A Nanobody Against a Coriobacteriia Toxin

A phenylalanine on a loop marked the site on this target, a toxin from Coriobacteriia, and all three CDRs of the starting nanobody gathered around its ring. The structures and binding effects described here were model predictions, and experiments might show otherwise.

Target sequence: MEVRPVQNIYVHPHALKHGLSEDEILYAWNNFVRSQFRKTPREDQCVRIGYGRHTSGAIQMVGIVKEFGTLIIHAMTPPQPRVLRELGIRGRRGDRL

Starting nanobody: QLQLVESGGGLVQAGGSMRLSCAASGTTDIFLMGWHRQAPGKQRELVARIVRSRPEYDDSVKGRFTISRDNTKNTVYLQMNSLKVEDTAVYYCAALEYPDILNTPGDDYYWGQGTQVTVSS

Backbone model:
Amino acid sequence: MEVRPVQNIYVHPHALKHGLSEDEILYAWNNFVRSQFRKTPREDQCVRIGYGRHTSGAIQMVGIVKEFGTLIIHAMTPPQPRVLRELGIRGRRGDRL
Amino acid sequence: QLQLVESGGGLVQAGGSMRLSCAASGTTDIFLMGWHRQAPGKQRELVARIVRSRPEYDDSVKGRFTISRDNTKNTVYLQMNSLKVEDTAVYYCAALEYPDILNTPGDDYYWGQGTQVTVSS
């Protein structure tokens, strides 16, 4: 049996500043292809890569787990190279760079 | 600084109705508004809240209480119907601003002073 600690997802207005709509962000969050909780400085941050319903590229997102649900505080496309390395996709040891 | 002022509490007989209001003073964007209650000797518990436009209710009040929000007045309302003696408590208005993502404050809820609701049998 799988326990889901967070059921409600909300988008902070700050996450809209890079031109992605709330609907695209929510879709990408719920249909992610990579997800990882951070360990430092905060363990309540979750970084995700996903695709929106109508976007052609990957969307990078950061959400914070709160008692009321998860609040997505950042969303942009394309993903930053630093975040891709954090998620183990590119450039970790240089053997693929 | 956000200030919350509750009104509408008092004494009511079981089966009756009561409406609480909470007005927020200030010009900040308010993400969440809601109501908690605390009976003597118990911990404060969530009654109802609106997060953005989505209402959420504790199971003990579903179908009897309705929360609503007037964004033009930064005011939240709690319509309480079919009141029971078990609903007796101090009711506190709560609000949460959108977190400042450039600073890392904790969840800094603002609380009202509380309004007593007493349901007599």

Residues are numbered sequentially along each chain, not by an antibody scheme, and every mutation was in the binder.

The phenylalanine, target F68, lay against binder F31, L32, R49 and L96. Beside it, target E67 paired with binder R49 and Y109, and target K66 with binder D107. On a nearby strand, target Y10 met binder F31, V51 and E56, while binder Y98, P99 and I101 covered the target's H12 to H14 segment. Each trial modified the best design so far, called the parent, and was compared with it.

Trial 1. With F to T at position 31, predicted affinity went down. In CDR1, the phenylalanine had rested against target Y10, F68 and L71. Threonine, shorter and partly polar, probably could not span this hydrophobic patch, although the variant could not be placed on the target reliably. F31 was retained.

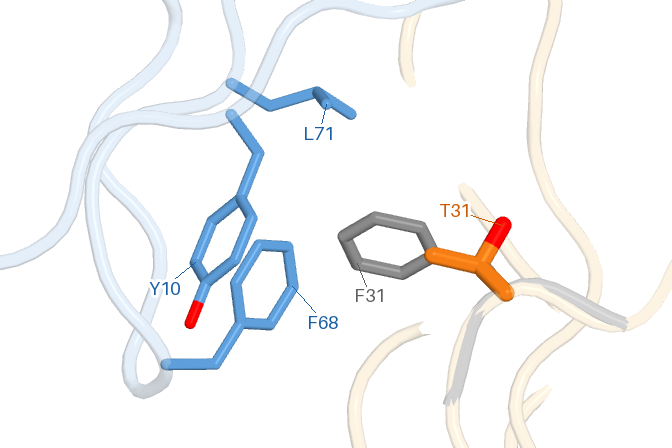
F to T at position 31, laid onto the parent's pose, with the old side chain gray, the new one orange and target Y10, F68 and L71 blue. In every panel, a dashed line is a polar contact in that particular model; only those that persist from model to model count as bonds in the text.

Trial 2. For R to N at position 49, modelled binding was lower. This CDR2 arginine had formed a salt bridge with target E67 while lying against target F68. The variant's position was uncertain, but asparagine lacks both the charge and the reach for that double role, which may explain the loss. R49 stayed.

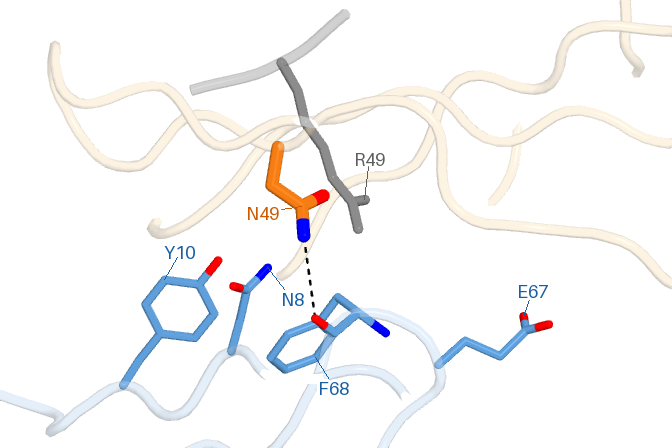
R to N at position 49, with target N8, Y10, E67 and F68.

Trial 3. F to Y at position 31 came with Y to D at position 98, and of parent and variant, the better predicted binder was the parent. The first mutation brought a hydroxyl to the patch around target F68 and L71. The second put a small carboxylate where a CDR3 ring had covered target H12 and P13. Burying either polar group could have been costly, but no dependable structure emerged, and both mutations were dropped.

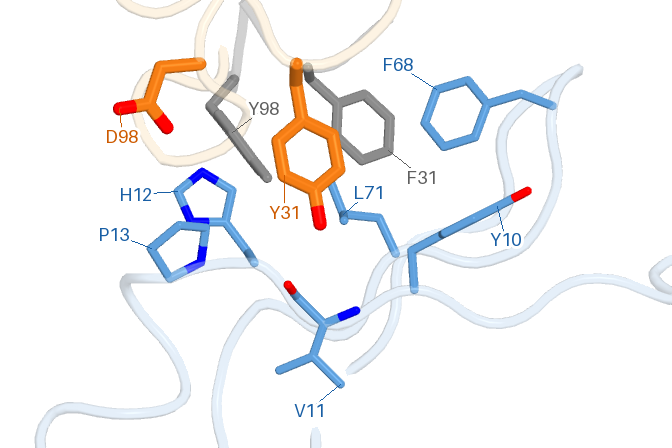
F to Y at position 31 and Y to D at position 98, laid onto the parent's pose near target Y10, H12, P13, F68 and L71.

Trial 4. Given Y to N at position 98 and I to N at position 101, the variant was expected to fall short of the parent in binding. The tyrosine had touched target H12 and P13, and the isoleucine target H12, H14 and I73. Small amides presumably left this stretch of CDR3 with too little nonpolar surface. The variant had no well-defined placement and was set aside.

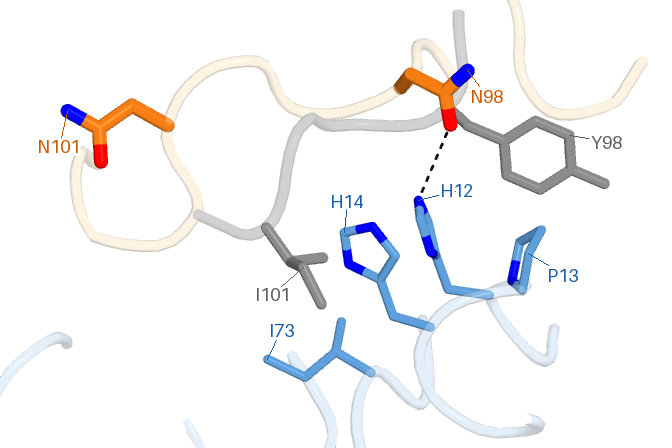
Y to N at position 98 and I to N at position 101, with target H12, P13, H14 and I73.

Trial 5. With V to I at position 51 and E to N at position 56, predicted affinity rose. Isoleucine, larger by one carbon, preserved valine's contact with target Y10 and also reached target F68. Elsewhere in CDR2, the glutamate's hydrogen bonds to target N8 and Y10 disappeared, and asparagine made no lasting contact. Fuller packing may have outweighed those bonds, though neither mutation was tested alone. This variant became the parent.

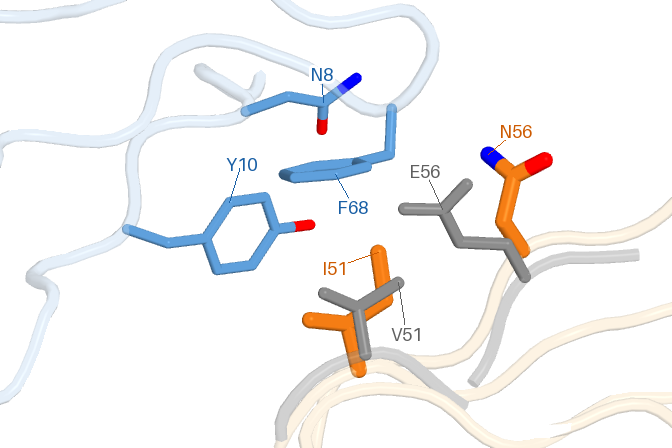
V to I at position 51 and E to N at position 56, with target N8, Y10 and F68.

Trial 6. For Y to N at position 98 with Y to M at position 109, computed binding was far lower. Binder Y98 had leaned on target P13, and binder Y109 had hydrogen-bonded to target E67. Asparagine offers a proline little surface, and methionine has no hydroxyl to donate to a carboxylate. Either loss could have mattered, since the variant gave no trustworthy pose to distinguish them. The parent stood.

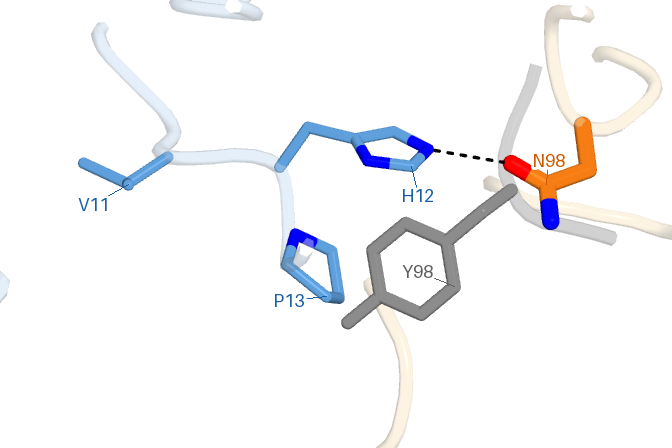
Y to N at position 98, with target V11, H12 and P13.

Trial 7. Between the parent and the variant with R to L at position 52, the better predicted binder was the variant. The CDR2 arginine's salt bridge to target E22 gave way to leucine packing against target H12, and the nanobody shifted. Binder D29 gained a hydrogen bond to that histidine, and binder Y98 moved from target P13 to target H14 and I73. Binder F31 left target Y10, and binder P99 lost its backbone bond to target H12. The gain may therefore have come from the whole rearrangement as much as from leucine's own contact. L52 was carried forward.

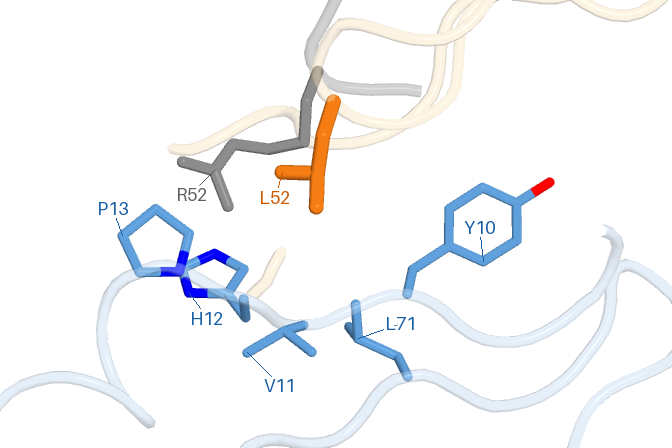
R to L at position 52, with the old binder laid onto the new pose beside target Y10, V11, H12, P13 and L71.

Trial 8. Given D to S at position 29 and I to F at position 51, the variant was expected to bind far more weakly than the parent. The CDR1 aspartate had held target H12 by a hydrogen bond, and the isoleucine had fitted against target Y10 and F68. Serine may have been a poorer partner for histidine, or a rigid phenyl ring may have crowded the target's aromatics. The modelled complex was too uncertain to say, and neither mutation was kept.

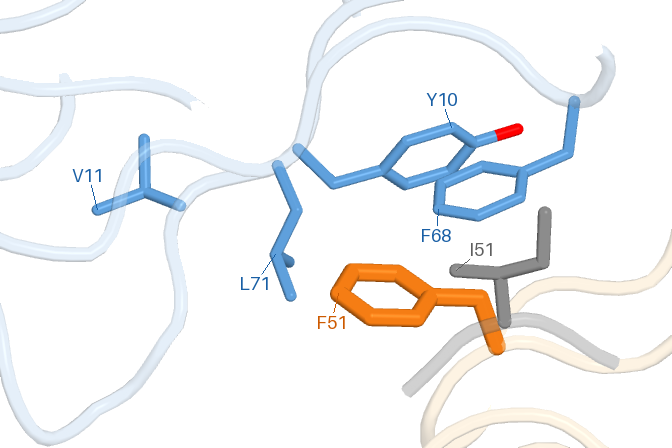
I to F at position 51, laid onto the parent's pose near target Y10, V11, F68 and L71.

Trial 9. With L to F at position 32 and L to W at position 52, predicted affinity fell sharply. Binder L32 in CDR1 had touched target F68, and binder L52 target H12. Both replacements preserved hydrophobic character while adding bulk, which suggested a shortage of room at one or both positions. No convincing pose was found, and the leucines remained.

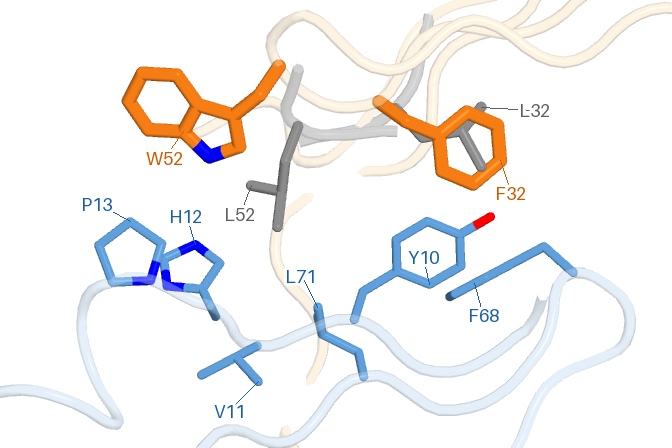
L to F at position 32 and L to W at position 52, laid onto the parent's pose near target Y10, H12, P13 and F68.

Trial 10. For S to G at position 53, Y to L at position 98, P to E at position 99 and I to V at position 101, modelled binding was higher. Leucine retained the tyrosine's contact with target H12, though not those with target H14 and I73. Valine kept the isoleucine's backbone hydrogen bond to target R42 and its contact with target I64, but gave up target K66, F68 and L71. Binder positions 53 and 99 had no persistent contact before or after, while binder F31 newly met target H12. These contacts did not readily explain the gain, and the four mutations passed together into the new parent.

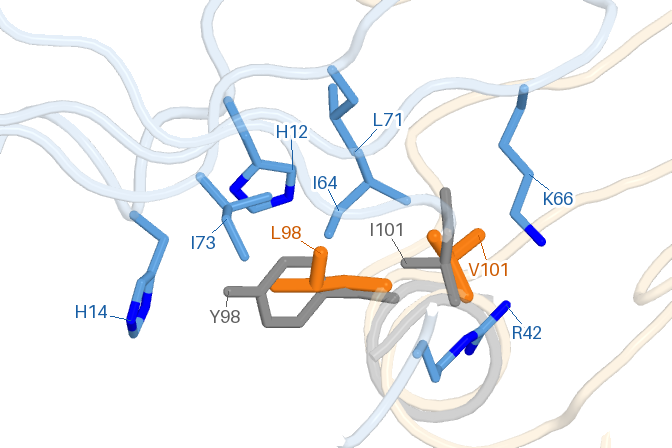
Y to L at position 98 and I to V at position 101, with target H12, H14, R42, I64, K66, L71 and I73.

Trial 11. R to Y at position 54 came with Y to R at position 109, and the better predicted binder was the parent, by a wide margin. In CDR2, tyrosine still lay against target Y10 but lost the arginine's hydrogen bond to the backbone of target I9. In CDR3, a salt bridge to target E67 replaced the ring's packing and hydrogen bond. Binder D29 and F31 both released target H12, binder V101 traded target I64 for target F68, and binder T104 gained a backbone bond to target K66. The new contacts apparently did not repay the losses, and the variant was discarded.

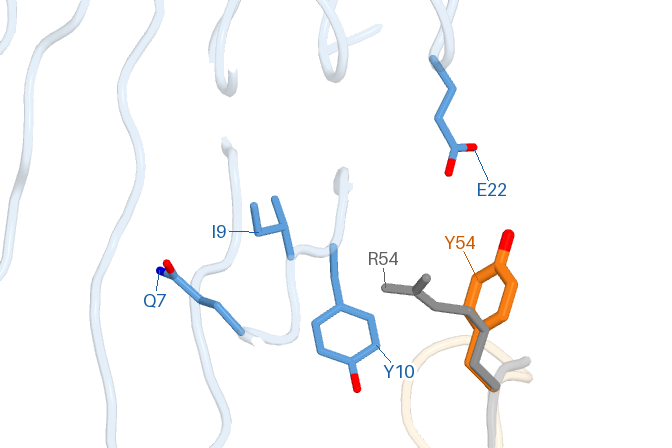
R to Y at position 54, with target Q7, I9, Y10 and E22.

Trial 12. Given G to S at position 106, the variant was expected to bind about as well as the parent. The CDR3 glycine had only grazed target K66, whereas the serine and binder T104 now made backbone hydrogen bonds to it. Binder D107 also settled against target E67, but binder D108 lost its salt bridge to target K66. Gains and losses may have cancelled, and G106 was kept.

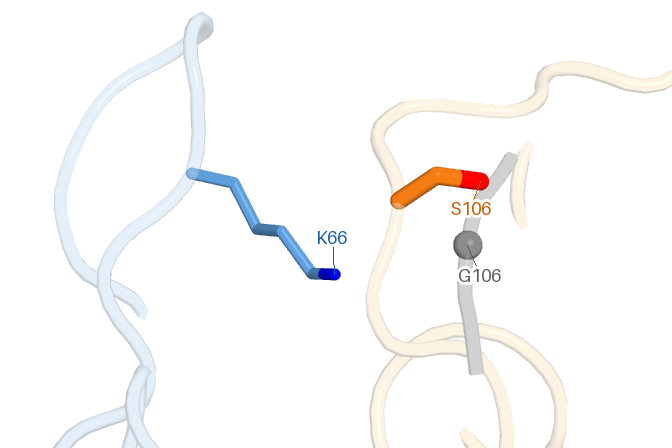
G to S at position 106, with target K66.

Trial 13. With V to I at position 101, predicted affinity stayed about the same. The backbone bond to target R42 and the contact with target I64 persisted, and the longer side chain also reached target K66. This reversal suggested that valine had contributed little to the gain in trial 10. The parent kept V101.

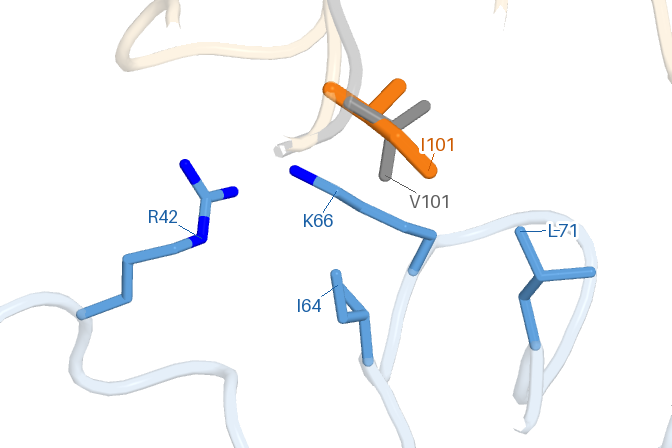
V to I at position 101, with target R42, I64, K66 and L71.

Trial 14. For I to A at position 51, L to G at position 52, V to L at position 101 and L to R at position 102, computed binding was much lower. The CDR2 mutations removed carbon that had pressed against target Y10 and F68 and brushed the surface around target H12. Binder V101 and L102 had both bonded to target R42 through the backbone, so the others altered a side chain touching target I64 and brought positive charge near an arginine. Lost packing and repulsion were both plausible, but the variant could not be positioned with confidence. None was retained.

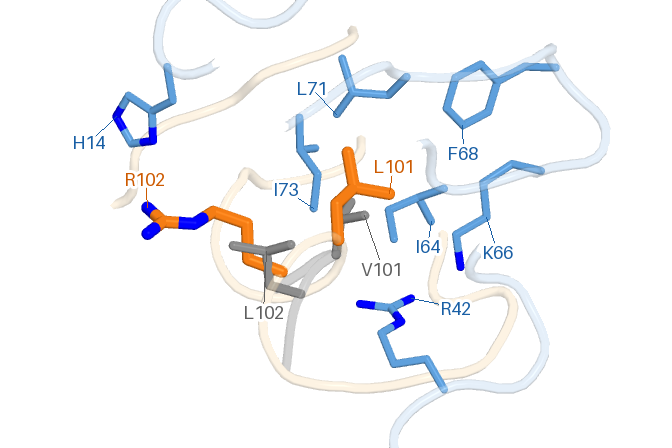
V to L at position 101 and L to R at position 102, with target residues including R42, I64, K66 and F68.

Trial 15. Of the parent and the variant with D to R at position 29, the parent was predicted to bind better. The aspartate's hydrogen bond to target H12 vanished, and arginine found no stable partner. Binder F31 and L98 also left that histidine, and binder V101 moved from target I64 to target F68. New bonds from binder T104 and D107 to target K66 and E67 did not seem to compensate. A short hydrogen-bond acceptor probably suited the histidine better than a long cation, and D29 stayed.

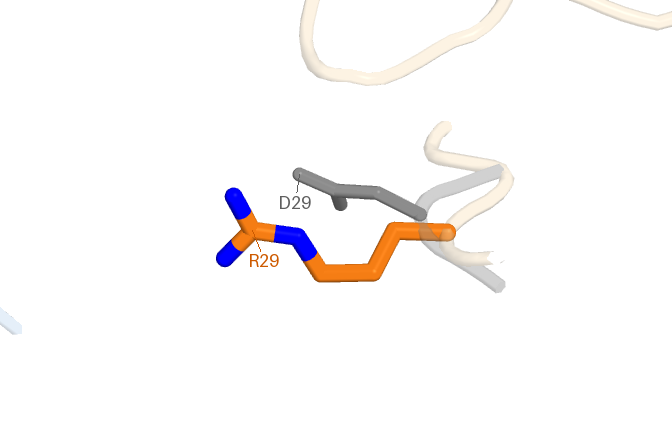
D to R at position 29, with the old binder laid onto the new pose and no target residue near enough to draw.

Trial 16. Given I to T at position 51 and L to I at position 52, the variant was expected to fall far short of the parent in binding. Threonine introduced a hydroxyl where isoleucine had met target Y10 and F68. The second mutation moved a branch toward the backbone in a side chain that had skimmed target Y10 to P13 and L71. With no reliable structure, polarity and shape both remained possible causes. The parent was unchanged.

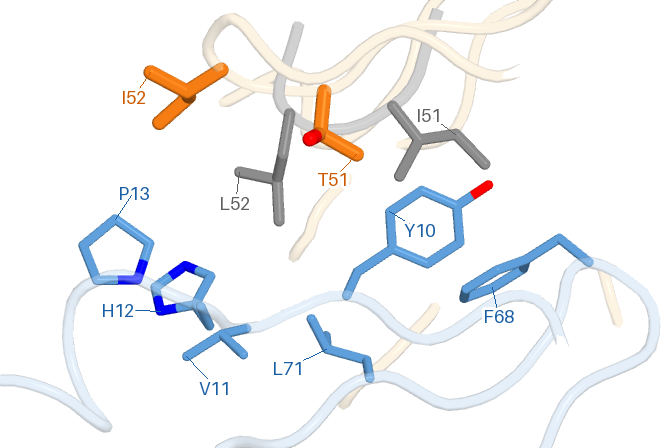
I to T at position 51 and L to I at position 52, with target Y10, V11, H12, P13, F68 and L71.

Trial 17. With R to F at position 54, L to R at position 98, N to Q at position 103 and G to D at position 106, predicted affinity dropped steeply. A phenyl ring could not reproduce the arginine's hydrogen bond to the backbone of target I9, and a charged side chain replaced the leucine against target H12. Binder N103 and G106 had only lightly touched target R42 and K66, respectively. The variant's placement was doubtful, no single mutation could be blamed, and all were dropped.

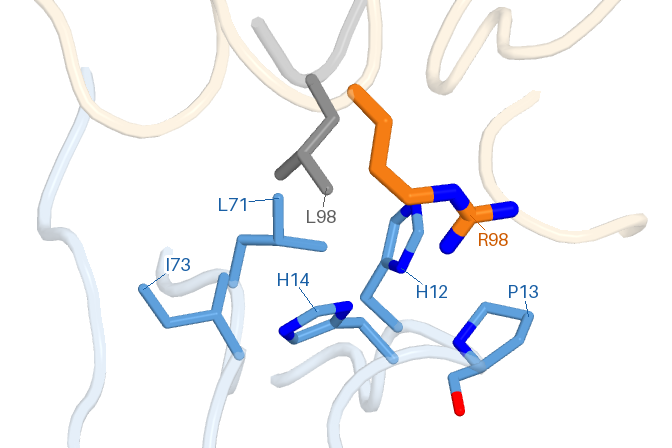
L to R at position 98, laid onto the parent's pose near target H12, P13, H14, L71 and I73.

Trial 18. For E to S at position 97, modelled binding was higher. Neither residue held any steady contact with the target, but contacts changed further along CDR3. Binder T104 switched its backbone hydrogen bond from target R42 to target K66, binder P105 gained one to the same lysine, and binder D107 bonded to the backbone of target E67. Binder D108 lost its salt bridge to target K66. The effect was probably indirect, through the loop's conformation, although a similar exchange in trial 12 had brought no gain. S97 was kept.

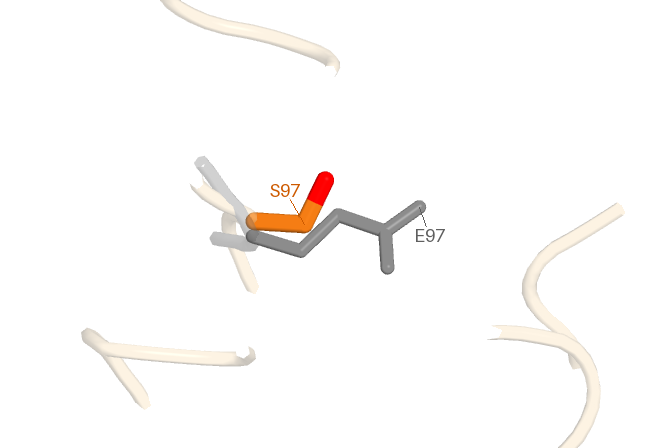
E to S at position 97, with no target residue near enough to draw.

That variant was the best design overall, with a confidently modelled interface and far better predicted binding than the start. It carried I51, L52, G53, N56, S97, L98, E99 and V101, accumulated in trials 5, 7, 10 and 18.

Final nanobody: QLQLVESGGGLVQAGGSMRLSCAASGTTDIFLMGWHRQAPGKQRELVARIILGRPNYDDSVKGRFTISRDNTKNTVYLQMNSLKVEDTAVYYCAALSLEDVLNTPGDDYYWGQGTQVTVSS

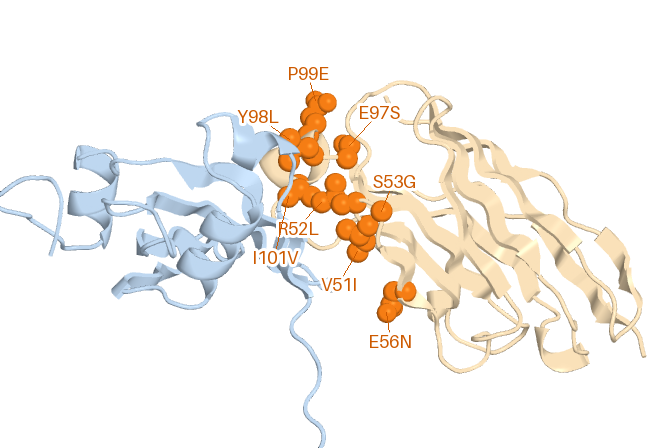
The final complex, with the target pale blue, the binder pale orange and the side chains that differ from the start as orange spheres.

The predictions favored a hydrophobic collar around target F68, made of binder F31, L32, I51 and L96, with binder R49 and Y109 holding the adjacent target E67. Around target H12, they favored an acceptor at binder position 29 and leucines at 52 and 98. Binder R54 supplied a donor to the backbone of target I9, while CDR3 engaged target R42 and K66 largely through backbone hydrogen bonds, with valine or isoleucine serving equally at position 101.

Single mutations argued against shorter polar residues at binder positions 31 and 49 and against arginine at 29. Combined mutations argued, less specifically, against aromatic bulk at 32, 51 and 52, small side chains at 51, polar or charged replacements for the nonpolar surface at 98, and loss of R54 or Y109. On this target, the predictions tended to reward well-fitted aliphatic side chains, and an extra salt bridge was no guarantee of improvement.